The binder covered a patch of bacterial cytidine deaminase made of a short stretch of helix and several neighbouring loops. The helix offered a leucine among charged side chains, while the loops offered lysines, a few rings and backbone groups available for hydrogen bonding. All structures and effects on binding described here were computed, and none was tested by experiment.

Target sequence: MKDERIEINYKSYDSLAELSDADAELLKKSEEARLNAYAPYSKFHVGAAIRLENGEIILGTNQENAAYPSGMCAERVALYYAGSQFPNSVIESIAVSAPSANALPVPPCGACRQVLLENEQRQIKKIRVLIGQTKGKIIEFDGSESLLPLAFKESFLR

Starting minibinder, 65 residues: QIYLEEGVDEDAFEKALEEVEEDADEDDYNPFAYIVRDENGNPKELFDFYFDKGELISAYGIVKR

In silico complex, binder last:
Amino acid sequence: MKDERIEINYKSYDSLAELSDADAELLKKSEEARLNAYAPYSKFHVGAAIRLENGEIILGTNQENAAYPSGMCAERVALYYAGSQFPNSVIESIAVSAPSANALPVPPCGACRQVLLENEQRQIKKIRVLIGQTKGKIIEFDGSESLLPLAFKESFLR
Amino acid sequence: QIYLEEGVDEDAFEKALEEVEEDADEDDYNPFAYIVRDENGNPKELFDFYFDKGELISAYGIVKR
């Protein structure tokens, strides 16, 4: 028997003021986007904001459904729109804001992490992931692989 | 602890709190969200309320720019 180890490093910020202006803007937009979420069943309103290299900012909000499997999370709404409308553009970063009663911000769900990884594999550059609200602690991951270790990838389909 | 972003209407916050308090489960953790809309139905303010065993433990309010 041999124990193996994977290390995941991330950055932690105590406030919005510690972010660059661009990152702070993106997080603010993800938080404001929460107002447009459709979440009558959970009352859990999530906003996402994607910055493309071409300067475009794309918003997403969770869209719930009475048939829960037909719902869609904020991150995937934004990522699918980016892929559809800007298929050749590089995604620089994504900010995700969800309500949290705790010190640690609410991270993306597993399905959203998988979609984020797929988008990252389509481009050369890693996607920086910012998670938090305009008040409180903010965390940052450099690339989707940090959020989904040993992830299922296209190479495993061979 | 209550955090309201600058520009939030505090009367709207108190009204929203009154409306969601009726739904808090005295035996469980209950997050609630409440959206205040303008005359055209567009969202204006969003309040997140966090109840634990029927008591408000925190709230967070934002306003659309």

The starting design met the target mainly through its strands. Binder P43, L46 and K64 lay against target L35, binder A33 and I35 against target H45, and binder D48 formed a salt bridge with target R34. Binder Y50 covered the target's P99–A101 loop, while binder Y60 hydrogen-bonded to target E31, T134 and the backbone of K135.

The combination of Y3N, K44N and R65F was predicted to weaken binding. In the starting design, Y3 on the first strand had rested on target K135, K44 had grazed target L35, and the backbone of the terminal R65 had hydrogen-bonded to target E32. The mutant could not be placed reliably on the target. Losing the tyrosine ring may have mattered, but the three effects could not be separated.

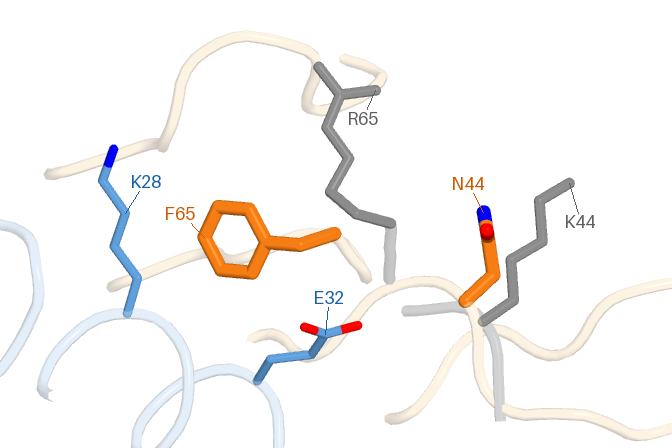
Binder mutations R65F and K44N near target K28 and E32, with old side chains in gray, new ones in orange and target residues in blue. In every panel, a dashed line is a polar contact in that particular model; the discussion ignores those that don't recur across predictions.

D48A, on the third strand, was predicted to be deleterious. The aspartate had paired with target R34 and touched target P99, and without it no dependable binding arrangement emerged. Alanine has neither the charge nor the reach to engage an arginine, which suggested that the salt bridge helped position the strand.

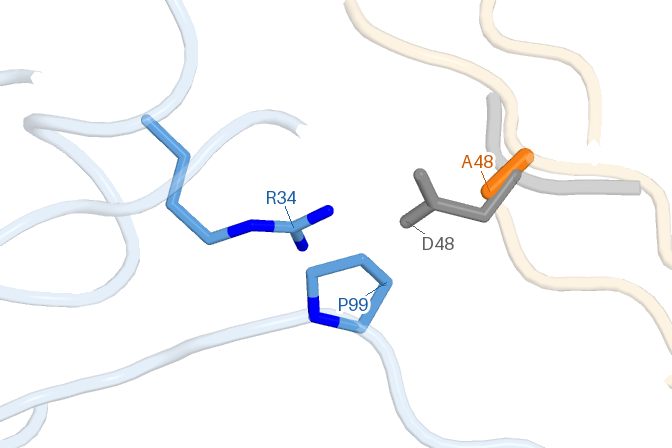
Binder D48A, overlaid on the earlier design's pose, with target R34 and P99.

A mutant carrying P43L, Y50F and Y60F was expected to be a weaker binder than the starting design. It replaced the loop proline beside target L35 and removed the hydroxyls of two tyrosines that had hydrogen-bonded to the target, Y50 at the S100 backbone and Y60 around E31 and T134. Its placement was uncertain, and either the altered loop or the missing hydroxyls could have been responsible.

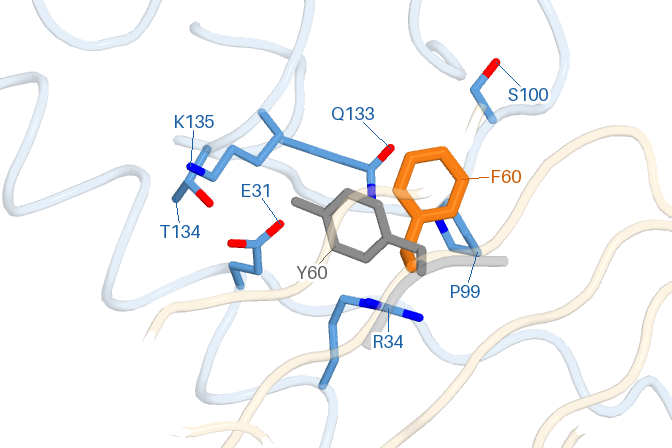
Binder Y60F among target residues including E31, R34, Q133, T134 and K135.

Y60E, on the fourth strand, was predicted to weaken binding. The tyrosine had lain across target E31, Q133 and K135, whereas the glutamate mutant found no convincing position. The likely costs were the lost aromatic surface and a new negative charge close to target E31.

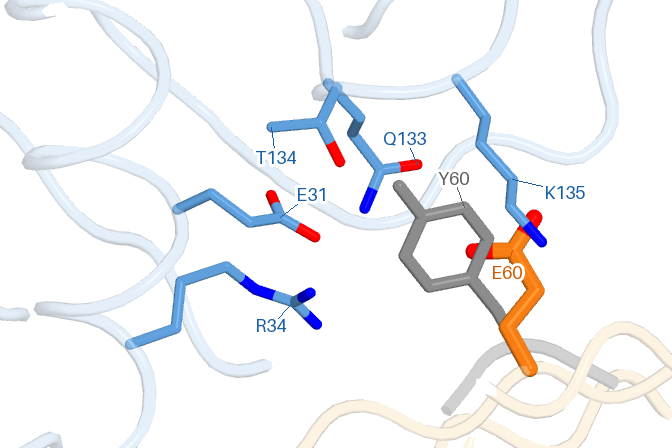
Binder Y60E with target E31, R34, Q133, T134 and K135.

A33S, on the second strand, was predicted to be beneficial. Alanine had simply rested against target K43 and H45. Serine kept the H45 contact and hydrogen-bonded to that histidine's side chain and to the backbone of both target residues. A small hydroxyl apparently suited this loop because it could reach polar groups without crowding them. Binder D23 also gained a salt bridge with target K43, and binder P31 and I35 gained contacts with target F44 and L35, respectively, although a few contacts elsewhere lapsed. This mutant became the best design so far.

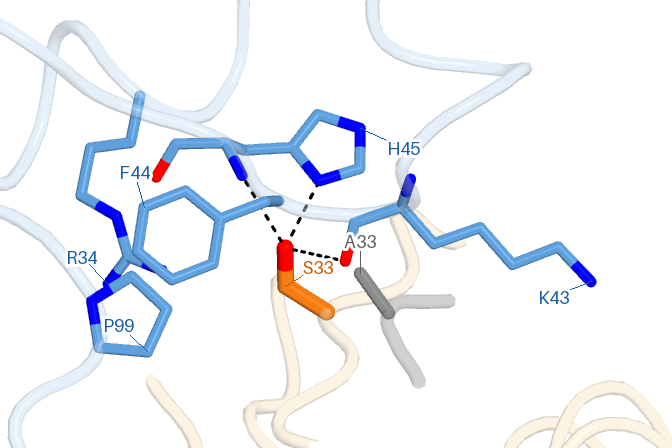
Binder A33S with target R34, K43, F44, H45 and P99.

Added to the A33S design, E19N, D23N and P31S were together predicted to be neutral. On the binder's helix, N19 lost a glancing contact with target K43, and N23 only brushed the lysine with which D23 had paired. S31 no longer held against target F44, while binder L46 regained a contact with target H45. The lost contacts therefore seemed dispensable, and the mutations were not kept.

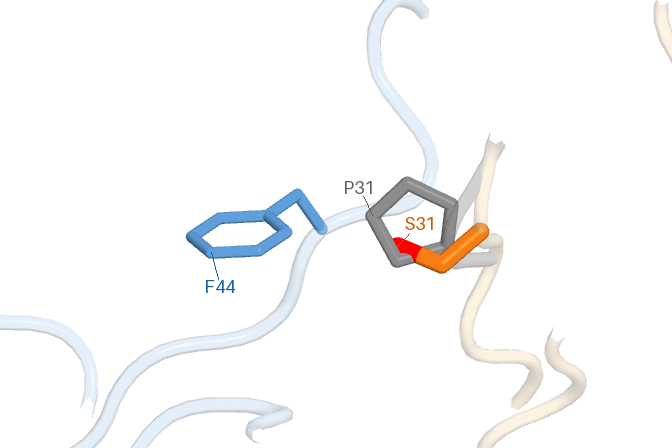
Binder P31S beside target F44.

P43L alone was predicted to be strongly deleterious. The proline had sat against target L35, and the leucine mutant gave no trustworthy complex. Since leucine is also hydrophobic, the proline's compact shape or its restraint of the binder's loop was probably what counted.

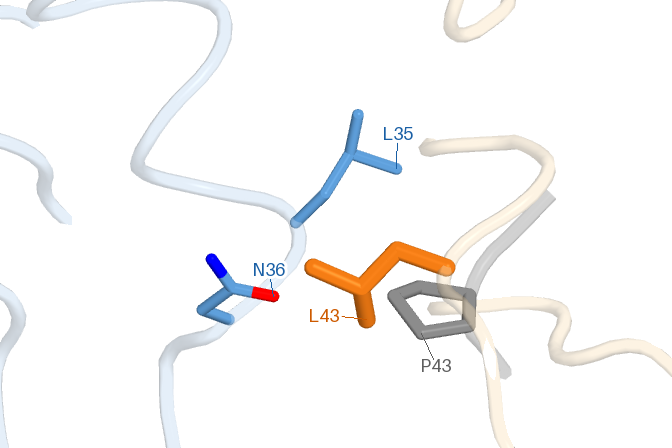
Binder P43L, overlaid on the earlier design's pose, with target L35 and N36.

With P31R, predicted binding was essentially unchanged. Arginine preserved the proline's contact with target F44, reached target P99 and hydrogen-bonded to the backbone of target S42 and K43. However, target K43 lost its salt bridge to binder D23 and its backbone pairing with binder S33. Gains and losses may have cancelled, and the A33S design remained the best so far.

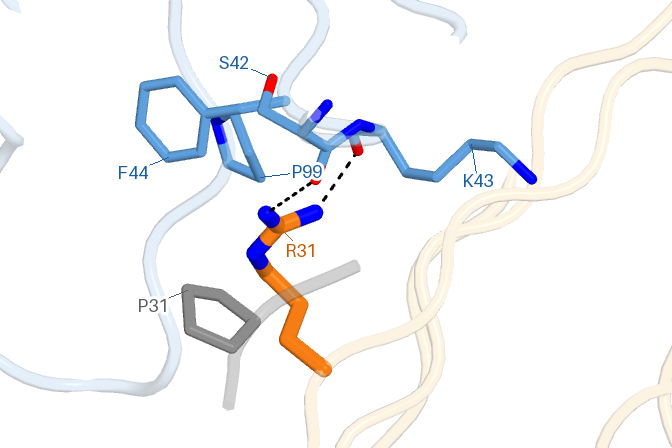
Binder P31R with target S42, K43, F44 and P99.

Y50M, Y60L and R65K together were expected to give a weaker binder. M50 still touched target P99 and S100 but lacked the tyrosine's hydrogen bonds to that loop's backbone. L60 retained only target K135, giving up target E31, Q133 and T134, and K65 lost the arginine's faint contact with target E32. The two tyrosine replacements were the likelier cause, though neither was isolated.

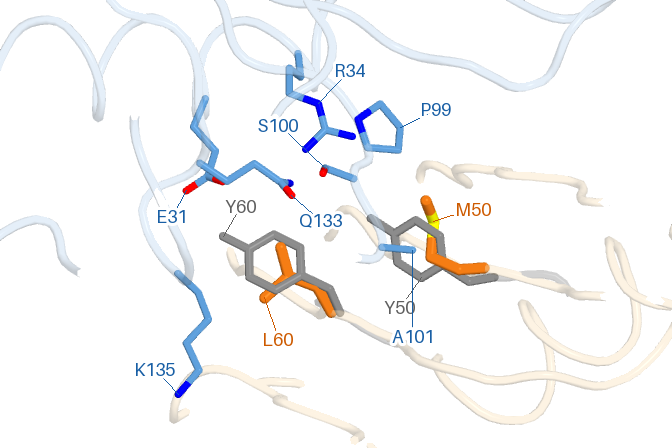
Binder Y50M and Y60L with target residues including E31, P99, S100, A101 and K135.

The combination of E5D, V63L and R65K was predicted to strengthen binding greatly. Neither E5 in a loop nor V63 on the fourth strand had made a lasting contact, and R65 had only skimmed target E32. Now D5 formed a salt bridge with target K135, L63 lay against target E32 and L35, and K65 also met target L35, which binder L46 no longer touched. Fuller cover of this target leucine was a plausible source of the gain, but this mutant alone could not apportion the credit. All three mutations joined A33S in the best design so far.

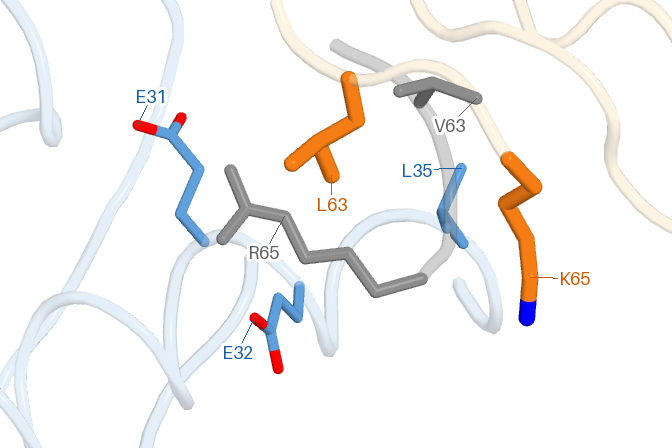
Binder V63L and R65K with target E31, E32 and L35.

A mutant with I35V, L46F and K65R was expected to be a much weaker binder. Binder I35 had spanned target L35 and H45, binder L46 had leaned on target R34, and binder K65 had touched target L35. No reliable complex was obtained. Shortening one side chain while enlarging two others may have spoiled the fit around the target helix.

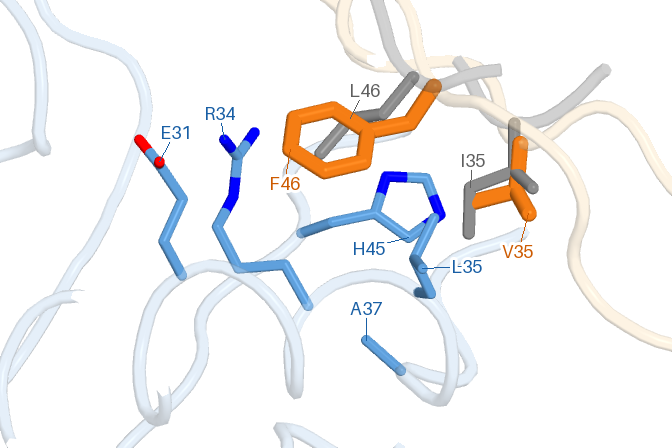
Binder I35V and L46F with target E31, R34, L35, A37 and H45.

L63A was predicted to weaken binding sharply. Where leucine had covered target E32 and L35, alanine scarcely reached the latter. The salt bridge from binder D5 to target K135 also disappeared, as did some contacts between the binder's helix and target K43. Binder L46 returned to target L35 but evidently did not compensate, pointing to a need for a longer nonpolar side chain at position 63.

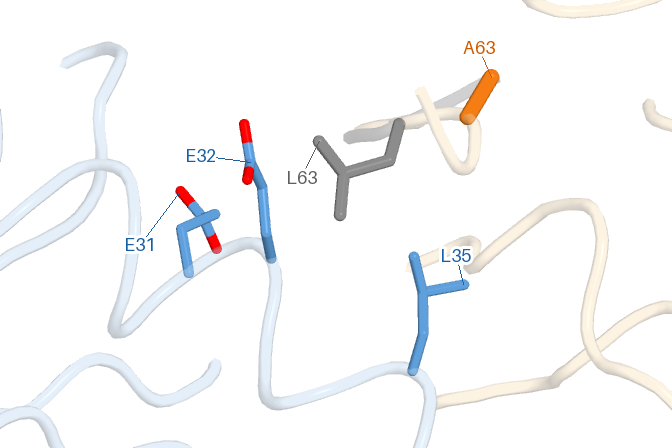
Binder L63A with target E31, E32 and L35.

On the third strand, L46Y was predicted to be highly deleterious. Leucine had nestled against target R34, whereas the tyrosine mutant had no well-defined placement. A large, rigid ring may not have fitted beside the target helix, a reading consistent with the earlier mutant containing L46F.

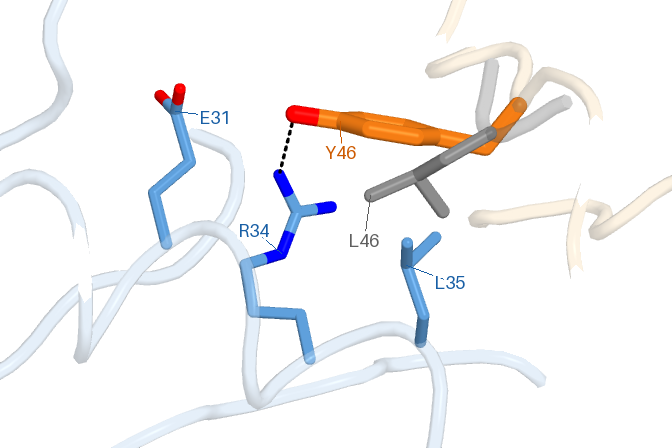
Binder L46Y with target E31, R34 and L35.

The reversion L63V was expected to produce a far weaker binder. Valine made no persistent contact where leucine had met target E32 and L35, and binder D5 again lost its salt bridge with target K135. Because D5 and K65 were still present, this showed that the predicted advantage of the best design so far depended on L63. Valine, like alanine, was probably too short.

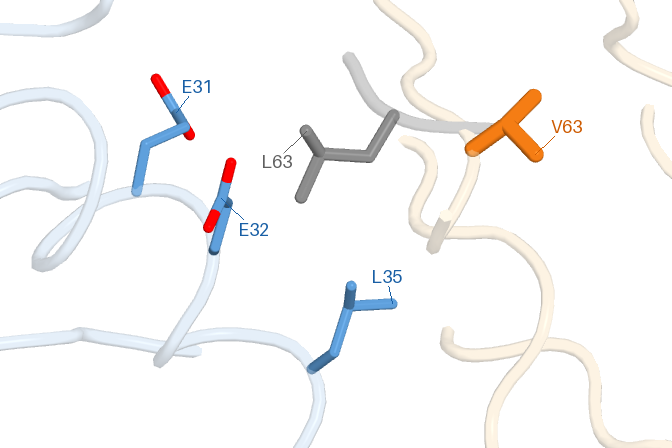
Binder L63V with target E31, E32 and L35.

Together, E19P, P31E and L46M were predicted to weaken binding severely. The backbone of binder E19 had hydrogen-bonded to target K43, binder P31 had touched target F44, and binder L46 had met target R34. The mutant could not be positioned with confidence, so its contacts offered no explanation. Proline may have distorted the binder's helix, but the other two mutations could also have contributed.

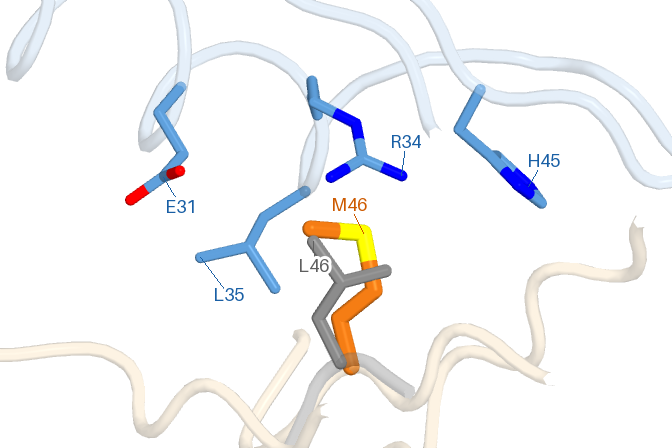
Binder L46M with target E31, R34, L35 and H45.

Y50E, on the third strand, was predicted to be strongly deleterious. Tyrosine had lain along target P99, S100 and A101 and hydrogen-bonded to the backbone of the latter two. Glutamate only grazed target S100, A101 and N102. Binder Y29 picked up contacts with this loop, but binder L63 lost target E32 and L35, suggesting that the ring had helped seat the wider interface.

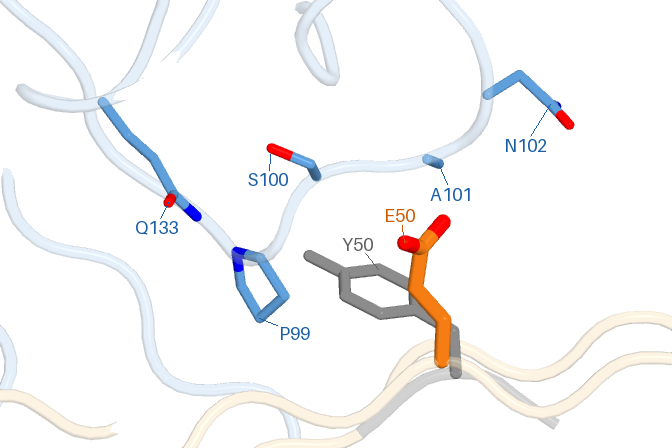
Binder Y50E with target P99, S100, A101, N102 and Q133.

The best design overall carried E5D, A33S, V63L and R65K. It was expected to be a much stronger binder than the starting design, and its interface was modelled with confidence.

Final sequence: QIYLDEGVDEDAFEKALEEVEEDADEDDYNPFSYIVRDENGNPKELFDFYFDKGELISAYGILKK

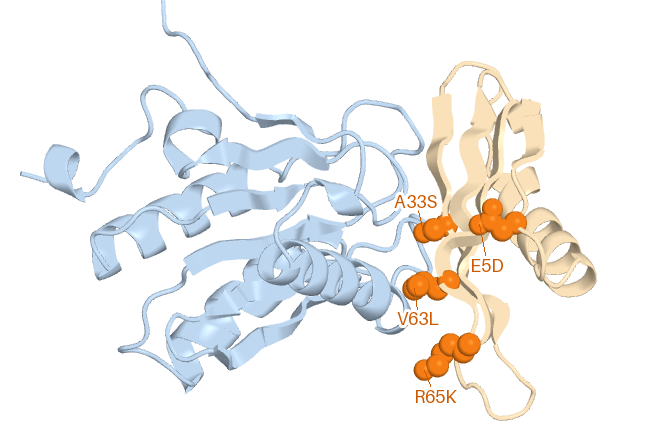
The whole final complex, with the target in pale blue, the binder in pale orange and the side chains changed by E5D, A33S, V63L and R65K as orange spheres.

The predictions favored a binder that surrounded target L35 with well-fitted nonpolar side chains: leucine at binder position 63 and proline at 43, accompanied by I35 and K65, whose separate contributions were not established. Target R34 was best served by aspartate at binder position 48 and leucine at 46. The target's loops favored side chains that combined close packing with hydrogen bonds, namely a small serine at binder position 33 for target K43–H45 and a tyrosine at 50 for target P99–A101. Tyrosine was also preferred at binder position 60, although in the final model it contacted only target A101. Binder positions 23 and 31 appeared more tolerant, and the value of binder D5 was never isolated. The changes to avoid in the binder were shortening L63, removing the charge of D48, exchanging P43 for leucine, placing an aromatic ring at 46, and replacing Y50 or Y60 with glutamate.